Sequence changes in a minibinder against an Hsp90 ATPase activator-like protein

The target is the Activator of Hsp90 ATPase-like protein from Rhodobacterales: MTDTKTLTFSRTLAADPDRVATALTNAAARMEWGTPDADMVVLIDGQPDPAPGVREVSTCGPRDNPYVTVHTDWIEITPSRISYAETLIAEGDAFATSLAIFTLTATGARTDLDATILVASFAGEEALAEVEGGWTHTIESLSQYVA

The starting binder, our first baseline: DDDDFDERELEALLEIIRLAMEELEEESDNGGGDDQAEDVREVLEALLRILKRRYPDNPEFDDFYDRFFS

Co-folded model of the target and the binder:
């Protein structure tokens, strides 16, 4: 009983690709821009530096109770592509997983960002829609953060 | 004590691998060779190599790995 969706986003970001790649990978940056909602926090502390094959464990959720555990499995970290699997865990259950692929193309001093995100929900279609909304907000936040 | 959780997360990763493989098959049927499909294939290959190293004795990964690289 798995609900799935493929999301695509395309944005021209007002930053060069190195700044965009740093924003996508750096823990401090991601804690500033990477929330799925304006009322949420992302907490990444004491984790290893991002690298292919490294798992990062973070938390996400309301500021007074960030109850979601997030496992980010870094896959590729290159000047032109950042990819990872992201698994969302609450109450001991993985309720959603995403495979995120960000392609960065220089266009002058800016970046054309193309994102392909495969999403699987194990908690129904409503959870899928919430995860999709979170990705949408996250892409808009990244756009604003790097500008 | 956390063995059950690790197994559930492993199943979640297997499901996203299966979704990615299905996406590649759909792209092949619809005209294959576009840049998105090749990106998904390269990322899936890298992910499978990572998971094979992390779970070297898992027969489900062995099956996915063999199917992908066969």
């Amino acid at each position: 009983m798995t609900d799935t969706k493929t999301l695509t986003f395309s944005r021209t970001l007002a930053a060069d690709p190195d700044r965009v790649a740093t924003a996508l990978t750096n823990a401090a940056a991601r804690m500033e821009w990477g929330t799925p909602d304006a009322d949420m926090v992302v907490l990444i502390d004491g984790q290893p530096d991002p690298a292919p094959g490294v798992r990062e464990v973070s938390t996400c959720g309301p500021r007074d109770n960030p109850y979601v555990t997030v496992h980010t499995d870094w896959i590729e970290i290159t000047p032109s592509r950042i990819s990872y699997a992201e698994t969302l865990i609450a109450e001991g259950d993985a309720f959603a997983t995403s495979l995120a692929i960000f392609t960065l193309t220089a266009t002058g001093a800016r970046t054309d960002l193309d994102a392909t995100i495969l999403v699987a929900s194990f908690a129904g279609e409503e959870a899928l829609a919430e995860v999709e909304g979170g990705w949408t907000h996250t892409i808009e936040s990244l756009s604003q953060y790097v500008a | 004590d956390d063995d059950d959780f690790d197994e559930r997360e492993l199943e979640a990763l297997l499901e996203i691998i299966r979704l990615a493989m299905e996406e590649l098959e759909e792209e092949s049927d619809n005209g294959g060779g576009d840049d998105q499909a090749e990106d998904v294939r390269e990322v899936l290959e890298a992910l499978l190599r990572i998971l094979k190293r992390r779970y070297p004795d898992n027969p489900e990964f062995d099956d996915f790995y063999d199917r992908f690289f066969s």

All structures and changes in binding here are predictions, not measurements.

Variant 1. We begin with Q36N+V43H in the binder's second helix. Q36 grazes target T8 and T116, while V43 sits against target I75, R81, S83 and I101. The predicted grip is looser than before. H43 hydrogen-bonds to target E76 and S83 but loses I101, and binder E42 loses its salt bridge to target R81. Histidine may be too bulky here, although N36 also loses contact.

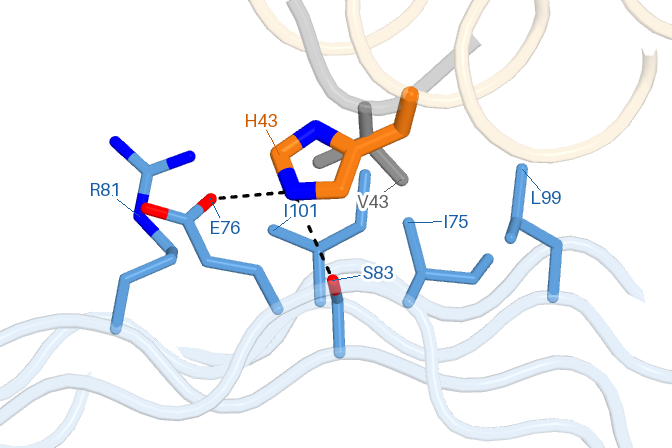
V43H beside target I75, E76, R81, S83 and I101, with the old side chain gray, the new orange and the target blue. Only one of the repeated predictions is pictured each time, with dashes for its possible hydrogen bonds; the text follows the consensus of the predictions, so the two can differ.

Variant 2. In F5I+E9H, loop residue F5 starts against target H71, I89 and G92. E9, in the first helix, pairs with target R55 and hydrogen-bonds to H71. The computed verdict is inconsequential. I5 makes little contact, while H9 hydrogen-bonds to target R55, H71 and D73, perhaps compensating.

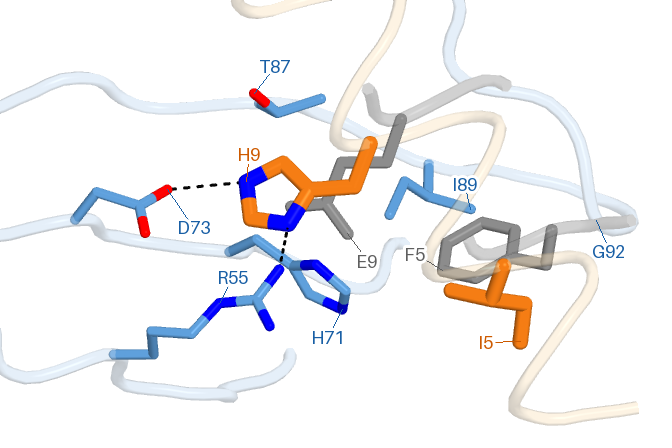
F5I+E9H with target R55, H71, D73 and I89.

Variant 3. E9D+E15D shortens two first-helix acids, which meet target R55 and F122 respectively. Predicted affinity is neither gained nor lost. Both contacts survive, so the extra methylene appears dispensable.

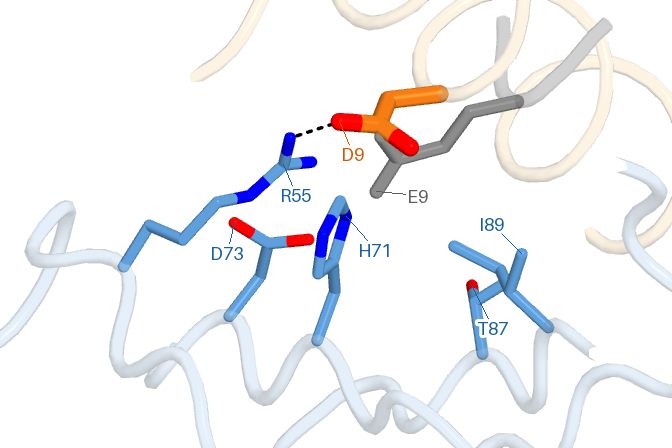
E9D with target R55 and H71.

Variant 4. Consider I16V+I50L. I16, in the first helix, covers target T97, S98, L99, L118 and V119; I50, in the second, meets target G53 and I75. Modelled affinity is unchanged. L50 keeps both partners and V16 only T97 and L99, suggesting that position 16 need not reach so widely.

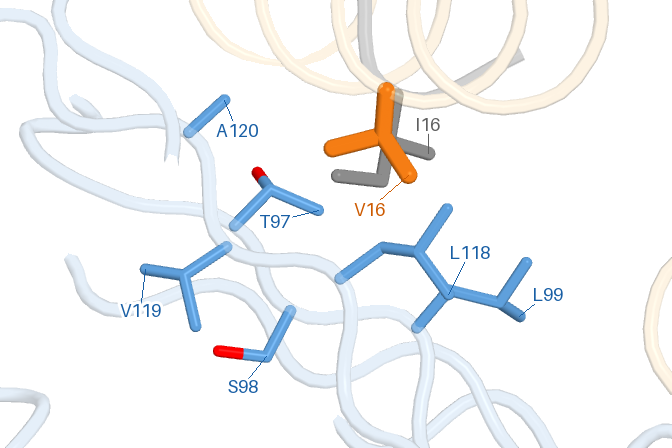
I16V with target T97, L99 and L118.

Variant 5. L13Y+I16L+Q36T changes I16 again, along with two residues that only brush the target, L13 near its D73 and Q36 near its T116. The complex shows unchanged predicted binding. Y13 hydrogen-bonds to target D73, while L16 loses target L118 and V119. Gains and losses may cancel.

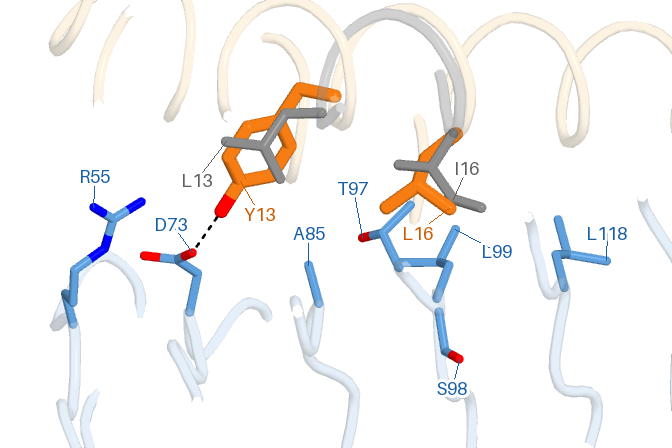
L13Y+I16L with target D73, A85, T97 and L99.

Variant 6. In D6N+E23Y, loop residue D6 has no lasting partner, and E23, in the first helix, hydrogen-bonds to target T6 and touches L118. The predicted grip is tighter, and this becomes the baseline. Y23 gives up the hydrogen bond but rests on target L118; N6 remains free. The ring may suit that nonpolar surface, or removing two negative charges may help against an acidic target.

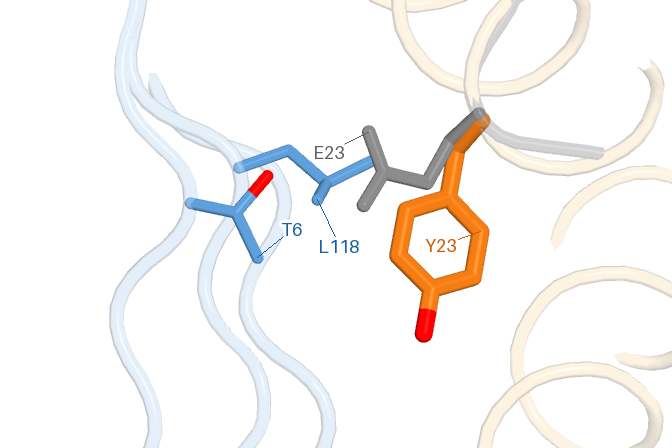
E23Y with target T6 and L118.

Variant 7. E42Y+I50V replaces, in the second helix, a salt-bridge partner of target R81 and the residue covering target G53 and I75. The computed verdict is strongly detrimental. Y42 lies against target E76 and R81 without an ion pair, and V50 no longer reaches I75. Either loss could be responsible.

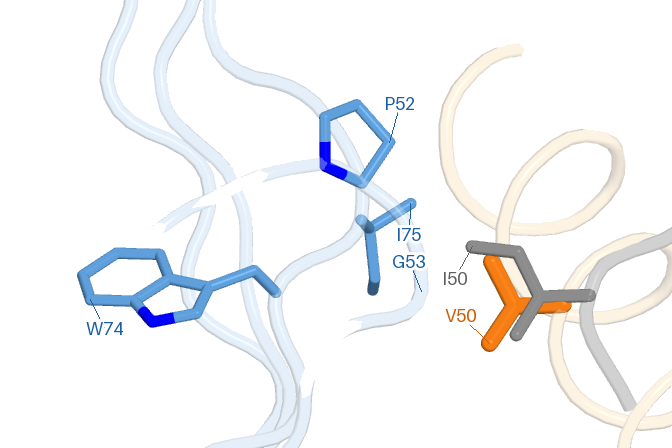
I50V with target G53 and I75.

Variant 8. Next is I16V+R54K. I16 now touches target T97, S98 and L99; R54, in the second helix, bonds to target D73 and the G53 backbone. Affinity is predicted neither to rise nor to fall. V16 trades target S98 for A85. K54 keeps only the backbone bond, but also escapes the like charge of target R55, a possible offset.

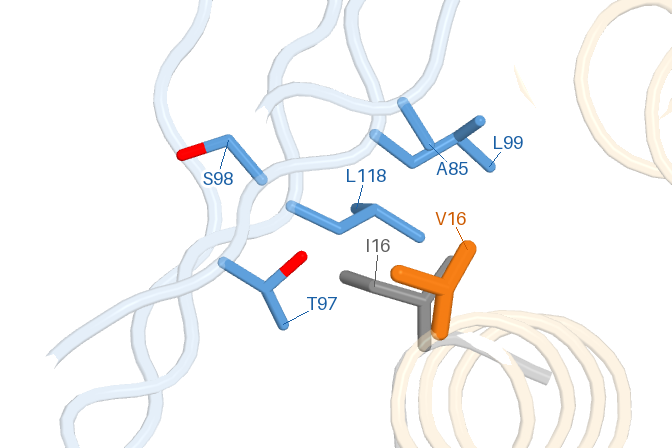
I16V with target A85, T97 and L99.

Variant 9. L19Y+V40I enlarges one residue in each helix. L19 contacts target T4 and L118, and V40 contacts target I101. Modelled affinity is improved, and both mutations join the baseline. Y19 adds target K5 and hydrogen-bonds to both backbone and side chain of T6; I40 extends to target T116 and L118. Polar anchoring and fuller packing probably both contribute.

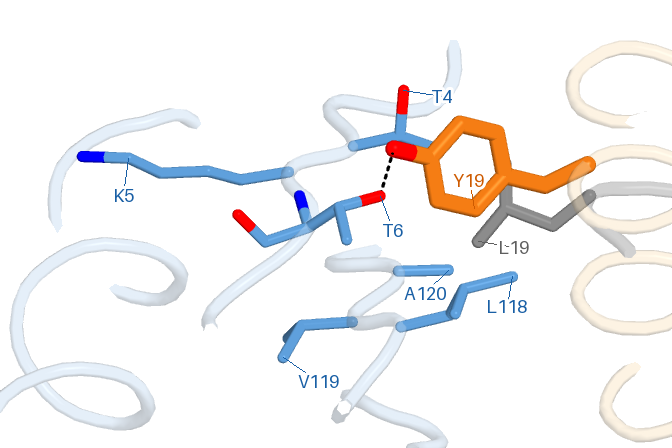
L19Y with target T4, K5, T6 and L118.

Variant 10. E9G+I16V+V43T alters the partner of target R55, the residue spanning target T97 to A120, and the valine among target I75, L99 and I101. Predicted binding is unchanged. G9 loses its contacts and V16 keeps fewer, whereas T43 adds hydrogen bonds to target E76 and R81. These effects may balance.

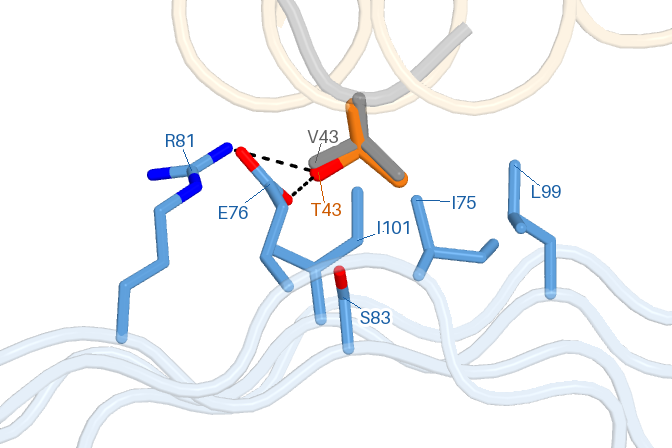
V43T with target I75, E76, R81 and I101.

Variant 11. In A20V+I50S, first-helix A20 just reaches target L99 and L118, while I50 covers target G53 and I75. The modelled grip loosens. V20 makes fuller contact, but S50 loses I75. As in variant 7, a smaller residue 50 accompanies a decline, whereas leucine was tolerated, so reaching I75 probably matters.

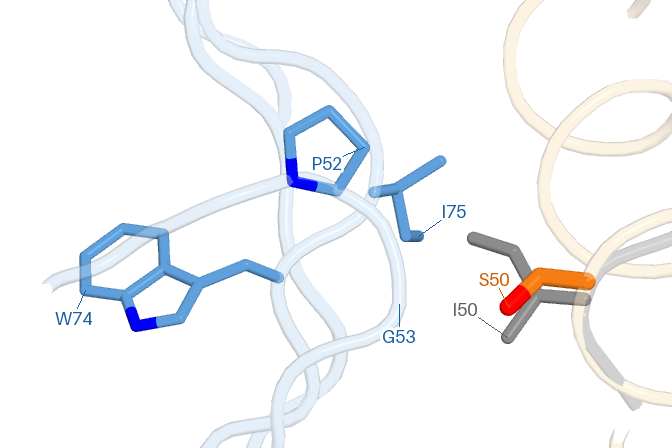
I50S with target G53 and I75.

Variant 12. A12T+Y19H changes first-helix A12, against target F122, and the tyrosine bonded to target T6. The computed verdict is detrimental. T12 adds a hydrogen bond to target T97. H19 still bonds to T6, but its backbone partner shifts to target K5. The shorter ring may fit less well, although T12 could share the blame.

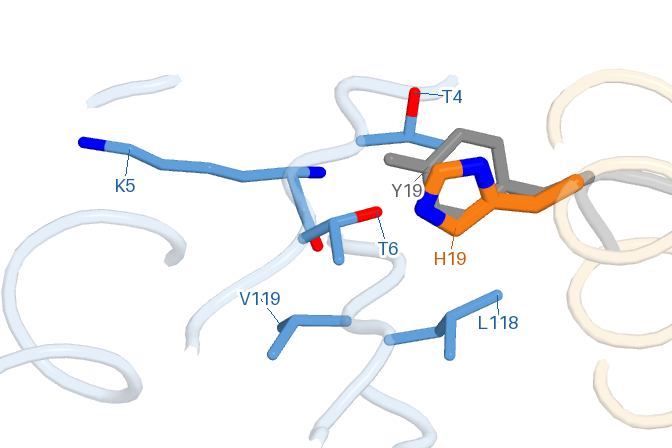
Y19H with target T4, K5 and T6.

Variant 13. Take F5M+V43T+A46S. F5 lies against target H71 and I89, V43 among target I75, L99 and I101, and second-helix A46 loosely by target I75 and E76. Predicted affinity is gained, and all three mutations enter the baseline. M5 scarcely engages the target, S46 meets target E76, and T43 again bonds to E76 and R81. Threonine keeps valine's shape while adding a hydroxyl, which plausibly suits this mixed site, but no variant tests it alone.

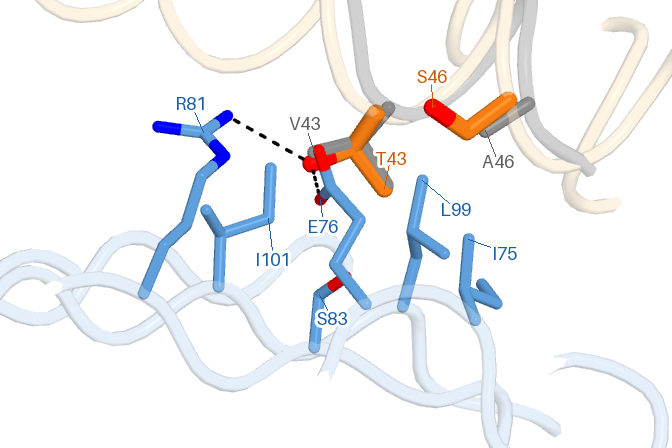
V43T+A46S with target I75, E76, R81 and S83.

Variant 14. L13A+Y19W changes a leucine that skims target A85 and the tyrosine anchored to target T6. Modelled affinity is sharply reduced. A13 makes no lasting contact, and W19 keeps target T4 and L118 but forms neither hydrogen bond. Losing the hydroxyl is a likely cause, though shrinking L13 may also weaken the binder's own packing.

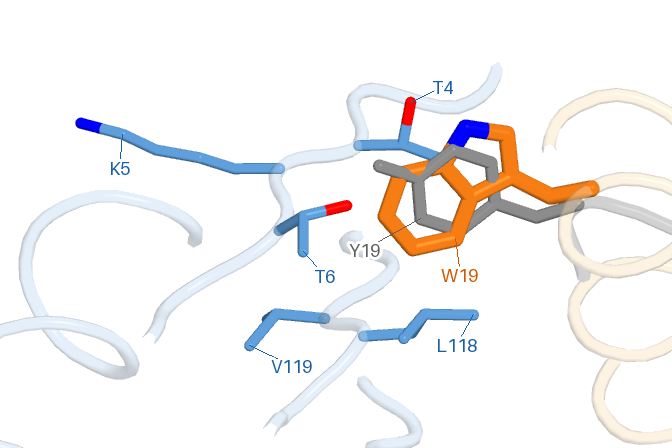
Y19W with target T4, T6 and L118.

Variant 15. In D2P+A12Q+Y23V, loop residue D2 is free, A12 meets target F122, and Y23 now rests on target T6. The complex shows impaired predicted binding. P2 grazes target R55 and Q12 bonds to the target A94 backbone, but V23 hardly reaches T6. Lost ring contact may outweigh the new bond.

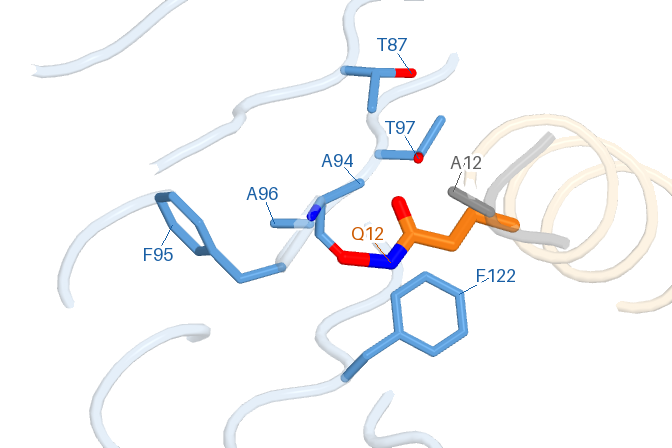
A12Q with target A94 and F122.

Variant 16. E9Y+Y23V+D39E changes the salt-bridge partner of target R55, the ring on target T6, and the second-helix acid paired with target R81. The predicted grip is looser. Y9 and E39 exchange their salt bridges for hydrogen bonds to target D73 and T103 respectively, and V23 again falls short. Since position 9 tolerated other replacements, positions 23 and 39 are the likelier causes.

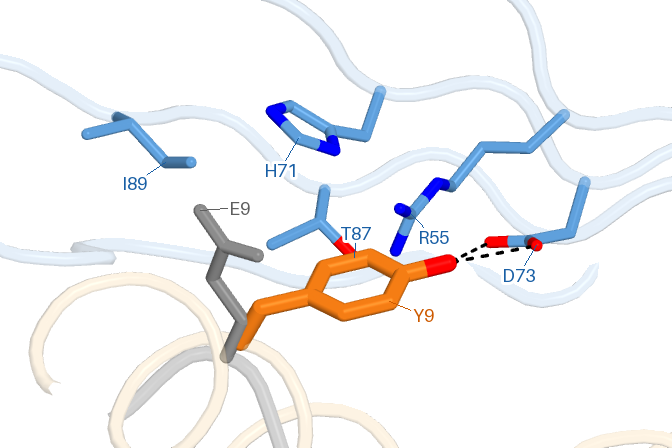
E9Y with target R55, H71 and D73.

The best design is variant 13, which carries F5M+D6N+L19Y+E23Y+V40I+V43T+A46S and is predicted to bind far better than the start: DDDDMNERELEALLEIIRYAMEYLEEESDNGGGDDQAEDIRETLESLLRILKRRYPDNPEFDDFYDRFFS

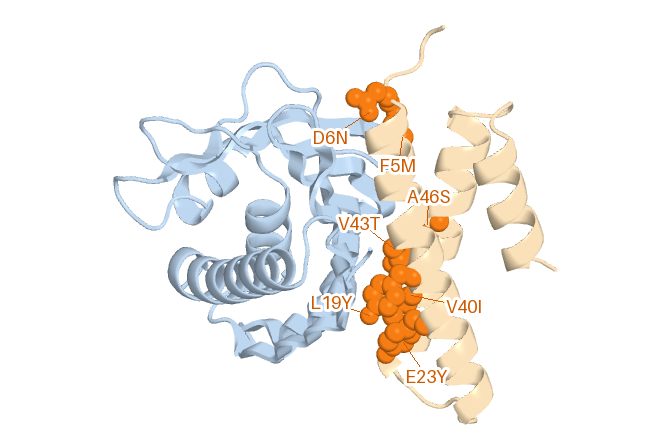
The final complex, with the target pale blue, the binder pale orange and mutated side chains as orange spheres.

What does this target want? The predictions favor two helices laid across its strands, although every variant combines mutations, so individual roles remain inferences. In the first helix, they favor tyrosine at 19, bonded to target T6, another tyrosine at 23, and an aliphatic residue at 16 near target T97 and L99. In the second, they favor isoleucine at 40 against target I101 and L118, threonine at 43 between target I75, E76 and R81, and isoleucine or leucine at 50 to reach I75. Acids at 39 and 42 pair with target R81 and are best kept, while binder positions 5 and 9 are more forgiving.

The predictions argue against shrinking binder residue 23 or 50, placing histidine at 43, or swapping Y19 for histidine or tryptophan, and they give no support to enlarging A12. An added hydrogen bond is not enough by itself: several variants gain one and are still predicted to bind less well.